Mutating a minibinder against a PepSY domain-containing protein

The target is a PepSY domain-containing protein from Alteromonadales.

Target sequence: MKNLMVMLFIGLMLNMGTALAHGAHGKISEKQAIQVAIKATQKLTFKDFGFNVGKLDESWESLTTEDFKLYAAQVSRYIISASNKADNKTIYFLMTMSGEVLKVNQEAKF

Starting binder sequence: SAAVLDAFLKKKNLRKLKRLIRLSEEGKLPPGIDAKLDKVKRAFFSPDGNLNAHDGSVTDAEAQDVLDYMDSLD

The two are predicted to dock like this:
Amino acid sequence: MKNLMVMLFIGLMLNMGTALAHGAHGKISEKQAIQVAIKATQKLTFKDFGFNVGKLDESWESLTTEDFKLYAAQVSRYIISASNKADNKTIYFLMTMSGEVLKVNQEAKF
Amino acid sequence: SAAVLDAFLKKKNLRKLKRLIRLSEEGKLPPGIDAKLDKVKRAFFSPDGNLNAHDGSVTDAEAQDVLDYMDSLD
């Protein structure tokens, strides 16, 4: 693991720990989870990352925050939907409570 | 920092970044910019294809140099 990545991870945990000590179970907010999904959608327009949705075409570059919703919140997972008005397609992100994207599917079925 | 890297994902910069990556693949970037772009690419696109992982280290100064170069391309 590279030293910069370790330092960034430790810094993030320390920054969250003081203000969110009791919520510092690594849980991100719904708003933060949506931001993770927005960034993930942009990355998916660059290449196939091995998820079921494959590489997203360039129409997905134009999505805004309004196109993303918390689809479900479970004890240990967020599910975020991203809706593309240009082609009437929706994709679903399965995330950990710390914002790690585990799966991206065309259905909210994992 | 995350703030400088997030700048690459803004709409105005996303297309320029894609163009920069294409130029790098064609061998058309200055070597100094090419090296810094490689670090930016590693920050976003892990070799193992994981959206969440980064195996590279890029400083804010290096990332900013790439942003500045992208702005110069218009």

All structures and binding effects here are model predictions, so experiments might tell a different story.

1. What happens when the binder takes Lys18→Thr, Ile21→Met and Leu51→Phe? Lys18 hydrogen-bonds to target Thr45 and forms a salt bridge with Glu61, while Ile21 rests on target Phe46. Leu51, in a loop, nestles among target Ala40, Lys43, Phe49, Phe51 and Val101. Result: The variant ranks lower than the starting sequence, which remains the parent. No reliable binding pose emerges. Threonine may be too short to reach Glu61, although any of the three mutations could be responsible.

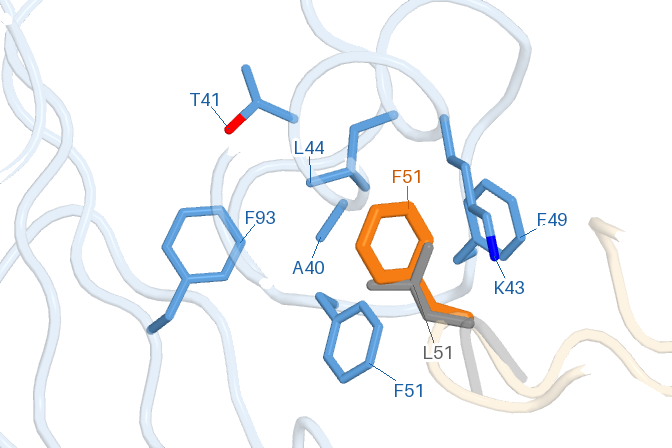
Leu51→Phe, overlaid on the parent pose near target Ala40, Lys43, Phe49 and Phe51, with the old side chain gray, the new one orange and target residues blue. Only one of the repeated predictions is pictured each time, with dashes for its possible hydrogen bonds; the text goes by what most predictions agree on, which may be fewer bonds.

2. How do Asp6→Glu and Phe45→Pro fare? Asp6, in the binder's first helix, pairs with target Lys39. Phe45, in the third helix, lies against target Phe46, Lys47 and Phe49. Result: The calculation disfavors the pair and cannot place the binder with confidence. Proline removes an aromatic ring and tends to disrupt helices, making it the likelier cause.

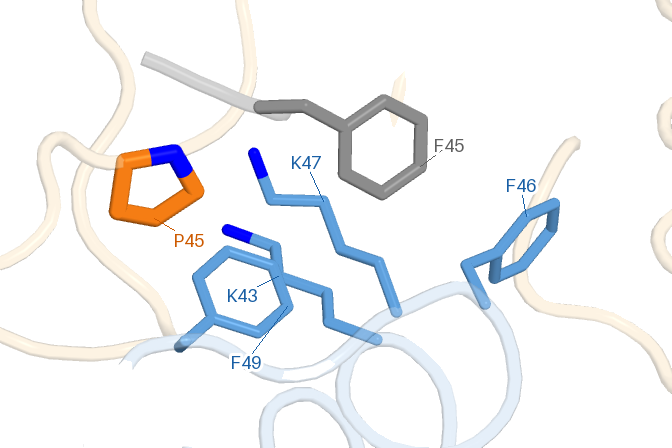
Phe45→Pro, overlaid on the parent pose beside target Lys43, Phe46, Lys47 and Phe49.

3. What is the effect of Phe44→Leu with Asp55→Ser? Binder Phe44 leans on target Lys43, and the loop residue Asp55 only grazes target Lys2. Result: Predicted affinity increases sharply, and both mutations enter the parent sequence. Leu44 makes a backbone hydrogen bond to target Lys43, binder Ser46 gains one to target Lys47, and Ser55 has no lasting contact. The smaller leucine may let the backbone settle closer, though this variant does not separate the two mutations.

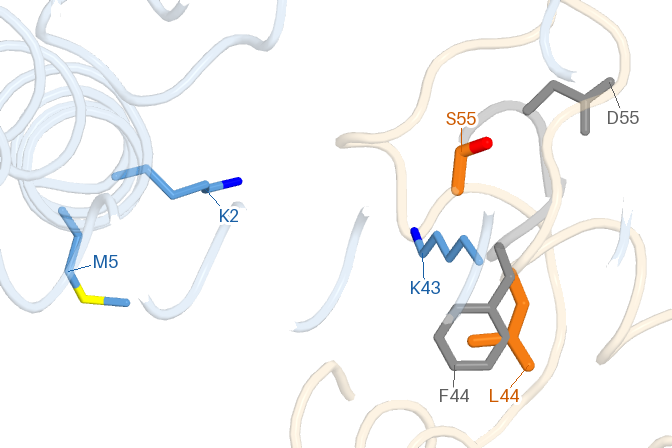
Phe44→Leu and Asp55→Ser, with target Lys2, Met5 and Lys43.

4. Where do Leu9→Gln, Lys18→Glu and Gly49→Phe leave the design? Binder Leu9 sits against target Lys39 and Lys43, Lys18 engages target Thr45, Phe46 and Glu61, and Gly49 brushes target Phe49 and Phe51. Result: The variant ranks far lower than the parent sequence. Its pose is uncertain, but a glutamate facing target Glu61 would plausibly turn attraction into repulsion.

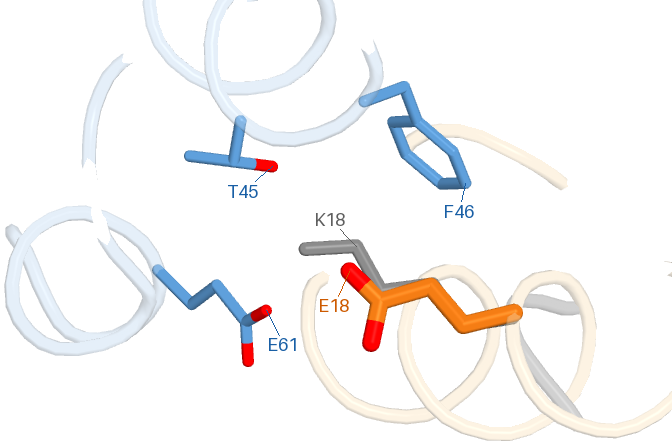
Lys18→Glu, overlaid on the parent pose near target Thr45, Phe46 and Glu61.

5. What about Leu14→Gly with Phe45→Tyr? Leu14, in the binder's second helix, touches target Gln42, Phe46 and Glu61. Binder Phe45 meets target Lys43, Phe46 and Phe49 and has a backbone hydrogen bond to Lys47. Result: The pair underperforms by a wide margin in silico, with no dependable pose. Glycine gives up packing and may loosen the helix, while tyrosine's hydroxyl may suit a largely nonpolar patch poorly.

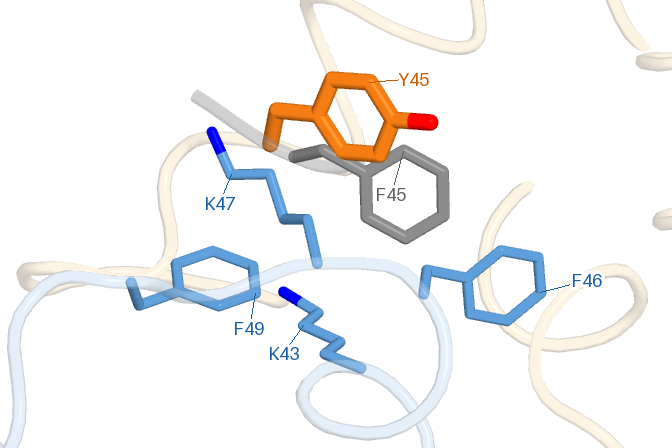
Phe45→Tyr, overlaid on the parent pose beside target Lys43, Phe46, Lys47 and Phe49.

6. How does the binder respond to Leu14→Val and Ser55→Asp? Leu14 lies against target Gln42, Phe46 and Glu61, whereas Ser55 has no regular partner. Result: The calculation strongly favors this variant, which becomes the parent sequence. Val14 keeps the same neighbors, Asp55 makes no stable contact, and binder Leu44 loses its backbone bond to target Lys43, so the contacts do not explain the gain. With aspartate restored, the advance over the start rests on binder Leu44 and Val14 together.

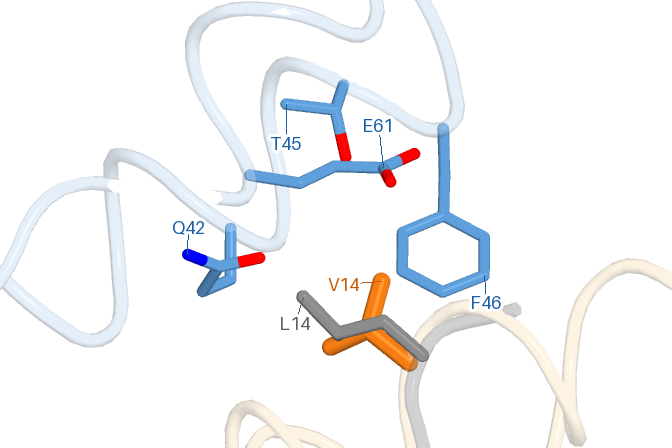
Leu14→Val, with target Gln42, Thr45, Phe46 and Glu61.

7. What follows from Arg22→Lys, Leu23→Lys and Ser46→Gly? The first two sit in the second helix without steadily touching the target, and Ser46, in a loop, skims target Lys47. Result: The variant ranks higher, and all three mutations are carried forward. None of the new residues holds a target contact. Elsewhere, binder Lys11 gains a hydrogen bond to the backbone of target Ser62, and binder Leu44 and Asn50 gain backbone bonds to target Lys43 as Leu51 loses its own. The benefit seems indirect, perhaps because glycine lets the loop rearrange.

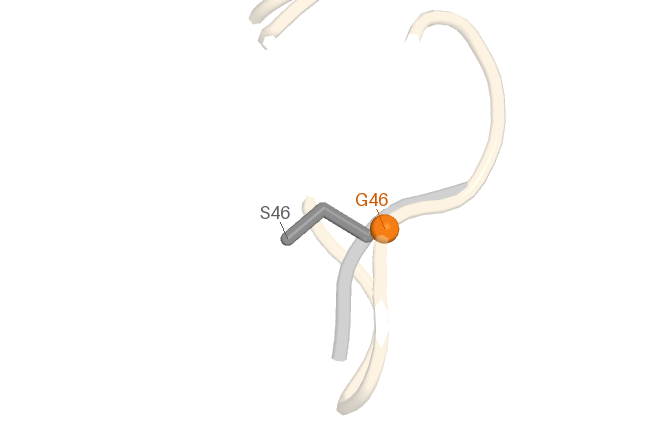
Ser46→Gly, with no target residue near enough to be drawn.

8. Do Lys10→Glu and His54→Pro change the ranking? Both lie in binder loops, where Lys10 has no persistent contact and His54 rests on target Lys43 and hydrogen-bonds to it. Result: Predicted affinity decreases. Neither new residue engages the target, and binder Asn50 and Ala53 lose their backbone bonds to Lys43, although Leu51 regains one. Proline probably disturbs the loop's hold on this lysine, but the charge reversal could also contribute.

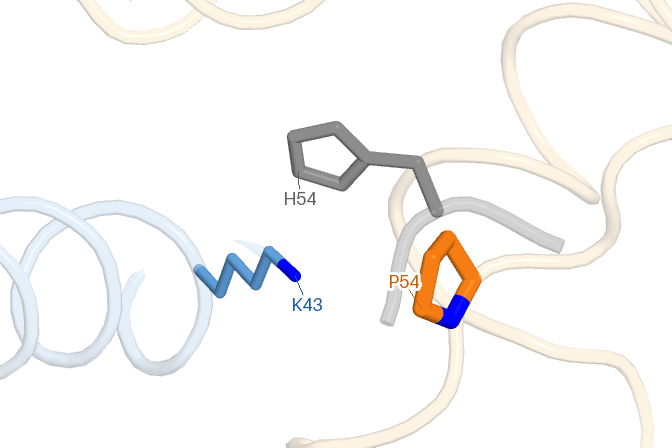
His54→Pro, with target Lys43.

9. How do Val14→Ile and Arg15→Lys compare with the parent sequence? Binder Val14 touches target Gln42, Phe46 and Glu61, and its neighbor Arg15 forms a salt bridge with that glutamate. Result: The variant underperforms in silico. Both new residues keep the same partners, so the contacts offer no clear explanation. Small differences in side-chain shape may matter here.

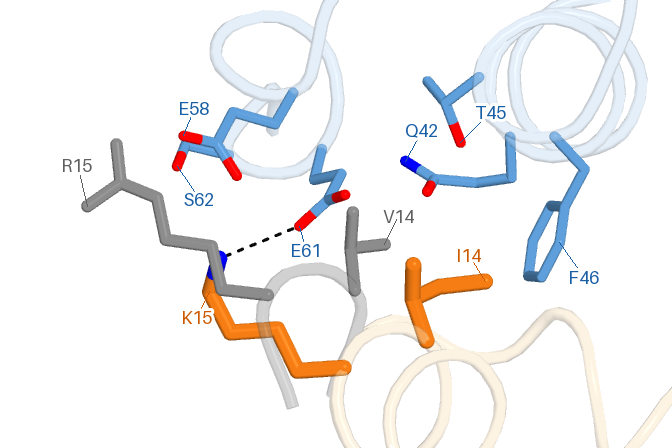
Val14→Ile and Arg15→Lys, near target Gln42, Phe46, Glu58 and Glu61.

10. What do Asp6→Tyr and Arg15→His do? Each original residue forms a salt bridge, Asp6 with target Lys39 and Arg15 with target Glu61. Result: Predicted affinity decreases steeply. Tyr6 lies against target Met16 and Lys39 without a charge pair, His15 hardly reaches Glu61, and binder Lys11 loses its bond to target Ser62. Giving up both salt bridges likely costs more than the new packing returns.

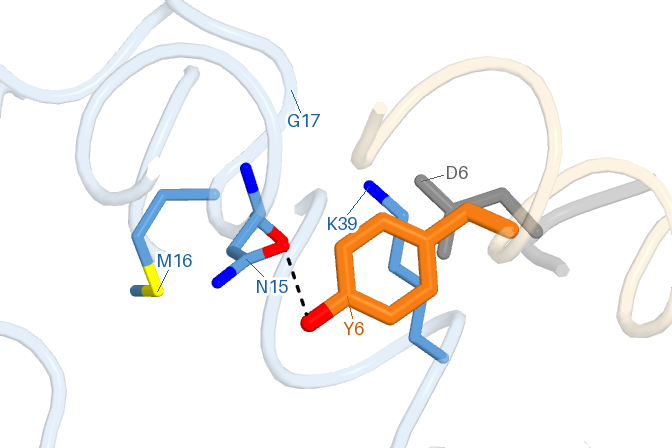
Asp6→Tyr, with target Asn15, Met16, Gly17 and Lys39.

11. What comes of Leu9→Tyr, Lys11→Asn and Lys18→Asn? Binder Leu9 now sits on target Gln42 and Lys43, Lys11 bonds to target Ser62, and Lys18 spans target Thr45, Phe46 and Glu61. Result: This combination is heavily disfavored by the calculation, which finds no convincing pose. Short, neutral asparagines probably cannot replace the reach and charge of the lysines, and tyrosine may add crowding.

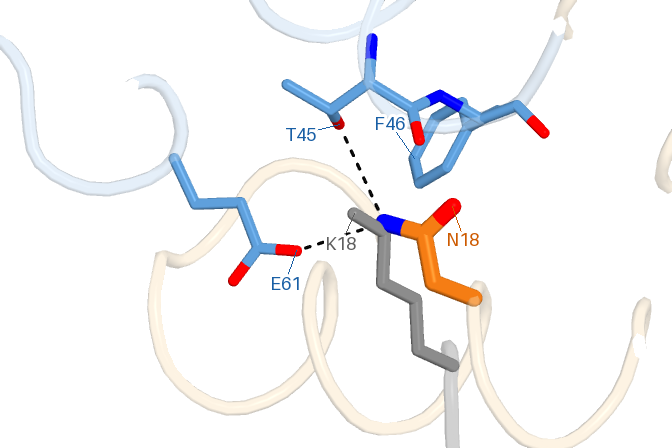
Lys18→Asn, with target Thr45, Phe46 and Glu61.

12. How does Leu9→Asp perform alongside Gly46→Gln? Binder Leu9 contacts target Gln42 and Lys43, while Gly46 has no steady partner. Result: The variant ranks far lower, and its placement on the target is unresolved. Leucine may serve to cover the hydrocarbon stems of those polar side chains, which aspartate would do poorly. Losing the flexible glycine is another possible cost.

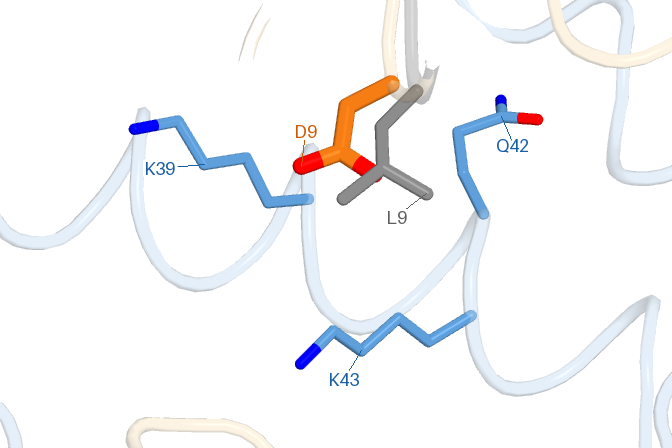
Leu9→Asp, overlaid on the parent pose near target Lys39, Gln42 and Lys43.

13. What if the binder carries Leu44→Asp and Gly49→Phe? Its Leu44 makes a backbone hydrogen bond to target Lys43, and its Gly49 makes no consistent contact. Result: The pair falls well below the parent sequence in silico, with no trustworthy pose. Both variants containing Gly49→Phe fare poorly, hinting that the loop has little tolerance for bulk there, though neither tests that mutation alone.

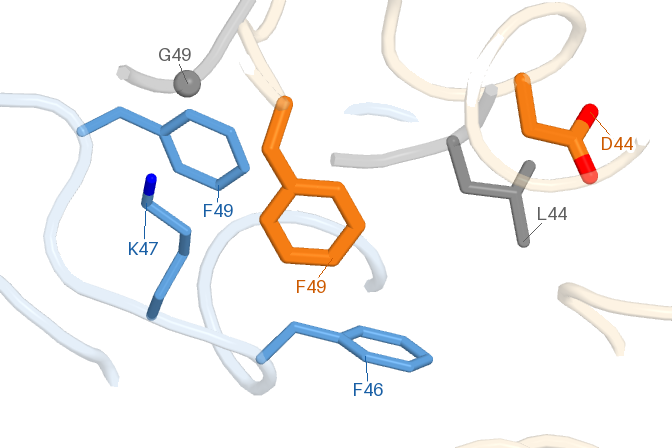
Gly49→Phe and Leu44→Asp, with target Phe46, Lys47 and Phe49.

14. Where does Val14→Met rank when paired with Arg15→Lys? Binder Val14 fits against target Gln42, Phe46 and Glu61, and Arg15 pairs with the last of these. Result: It ranks far lower. Met14 keeps those neighbors and Lys15 bridges target Glu58 as well as Glu61, but binder Lys11 loses target Ser62 and Lys18 no longer packs against Glu61. Variant 9 shares Lys15 and drops less, suggesting that the longer methionine fits worse than isoleucine.

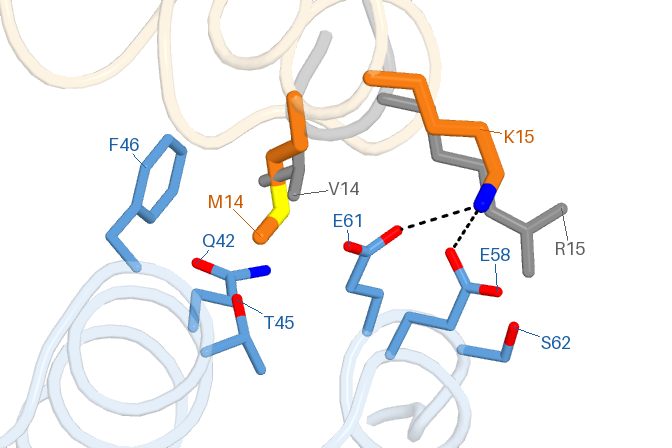
Val14→Met and Arg15→Lys, near target Gln42, Phe46, Glu58, Glu61 and Ser62.

15. And what of Val14→Ile with His54→Gln? Binder Val14 adjoins target Gln42, Phe46 and Glu61, while His54 hydrogen-bonds to target Lys43. Result: There is a large decrease in predicted affinity. Ile14 retains its partners, but Gln54 does not hold Lys43, and the bonds from binder Ala53 to target Lys43 and from binder Lys11 to target Ser62 disappear. Together with variant 8, this suggests that histidine helps secure the loop.

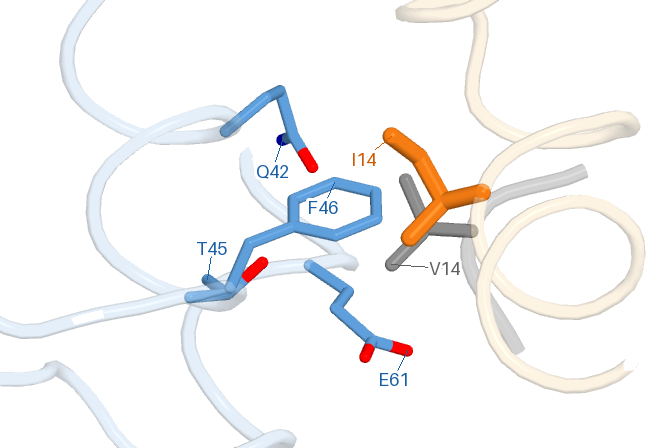
Val14→Ile, with target Gln42, Thr45, Phe46 and Glu61.

16. How do Val14→Leu and Leu51→Phe play out? Binder Val14 meets target Gln42, Phe46 and Glu61, and binder Leu51 occupies a pocket lined by target Ala40, Lys43, Leu44, Phe49, Phe51 and Val101. Result: The calculation strongly disfavors the variant. Leu14 touches the same residues, but the new phenylalanine misses target Leu44, and binder Lys11 and Asn50 lose their hydrogen bonds to the target. Both sites may prefer the smaller residue, in keeping with variants 1 and 6.

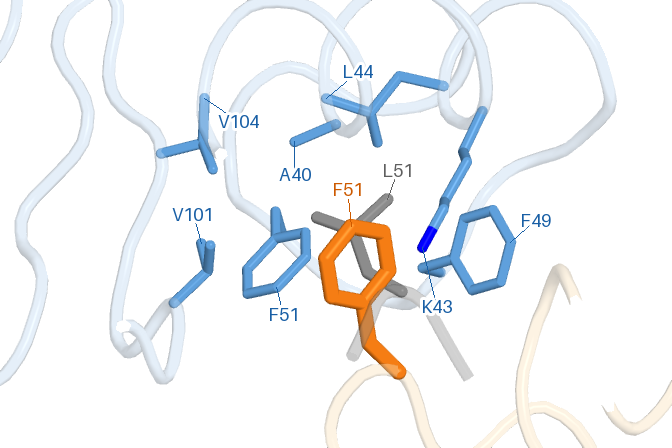
Leu51→Phe, among target Ala40, Lys43, Leu44, Phe49, Phe51, Val101 and Val104.

17. What changes with Leu17→Val and Ile21→Trp? Both original residues project from the binder's second helix onto target Phe46. Result: The variant greatly underperforms in silico. Both replacements still touch Phe46, but binder Lys18 loses its packing against target Glu61, and binder Leu51 loses target Leu44. Shrinking one side chain while enlarging the other may tilt the binder enough to disturb distant contacts.

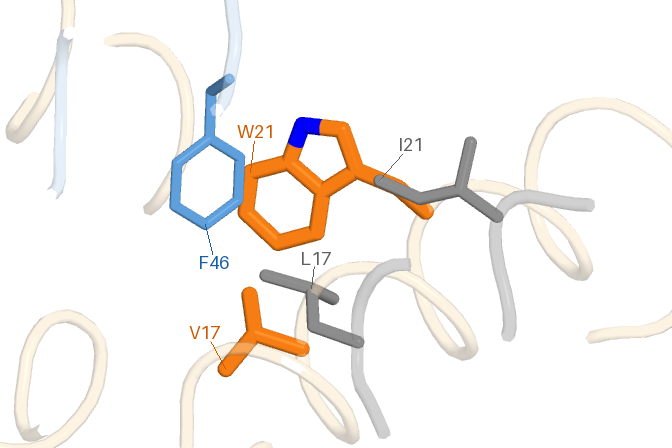
Leu17→Val and Ile21→Trp, with target Phe46.

18. What is the outcome of Arg15→Lys, Gly32→Glu and Asp48→Gly? Binder Arg15 pairs with target Glu61, while Gly32 in the third helix and Asp48 in the loop lack regular contacts. Result: The variant ranks lower than the parent sequence. Lys15 reaches target Glu58 and Glu61, and binder Gly46 and Leu51 gain backbone bonds, but binder Lys11, Asn50 and Ala53 lose hydrogen bonds. Every variant with Lys15 underperforms, so arginine may be the better fit, although that mutation never appears alone.

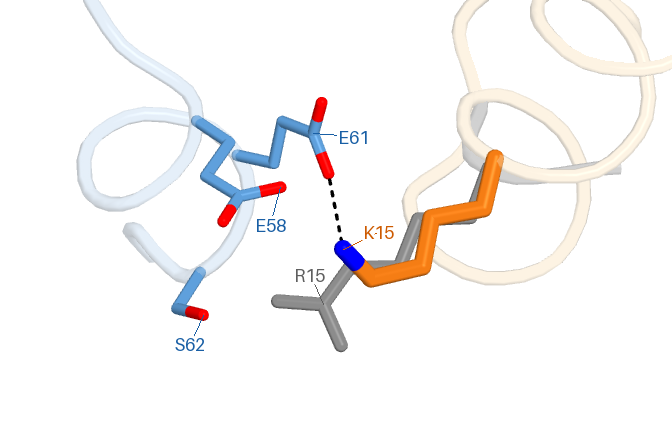
Arg15→Lys, with target Glu58, Glu61 and Ser62.

The best design overall is variant 7, which ranks far higher than the start and has a confidently predicted interface. It carries Leu14→Val, Arg22→Lys, Leu23→Lys, Phe44→Leu and Ser46→Gly.

Final binder sequence: SAAVLDAFLKKKNVRKLKRLIKKSEEGKLPPGIDAKLDKVKRALFGPDGNLNAHDGSVTDAEAQDVLDYMDSLD

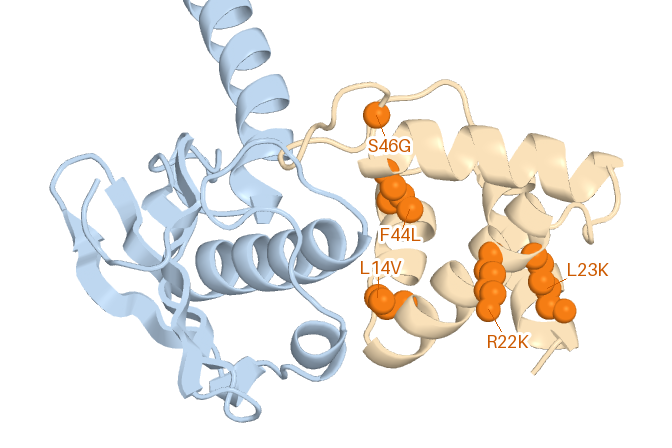
The final complex, with the target pale blue, the binder pale orange and side chains that differ from the start as orange spheres.

The predictions favor a binder that covers this target's nonpolar patches with closely fitted side chains. Binder Val14, Leu17, Ile21 and Phe45 surround target Phe46, with compact valine the apparent preference at position 14. Binder Leu51 fills the pocket between target Ala40, Phe49, Phe51 and Val101, and binder Leu9 covers target Gln42 and Lys43.

Around that core, the calculations favor complementary charges and hydrogen bonds: binder Asp6 opposite target Lys39, the long, positive Arg15 and Lys18 opposite target Glu61, and Lys11 reaching target Ser62. Target Lys43 is a hub, held by binder His54 and by backbone bonds from Leu44, Asn50 and Ala53, while binder Asn52 bonds to the backbone of target Val101.

The disfavored variants suggest avoiding lost or reversed charges at the salt bridges, polar replacements for Leu9, glycine at binder position 14, proline at 45 or 54, and extra bulk at 14, 21, 49 or 51. Because every variant combines mutations, these preferences at individual positions remain inferences from the predictions.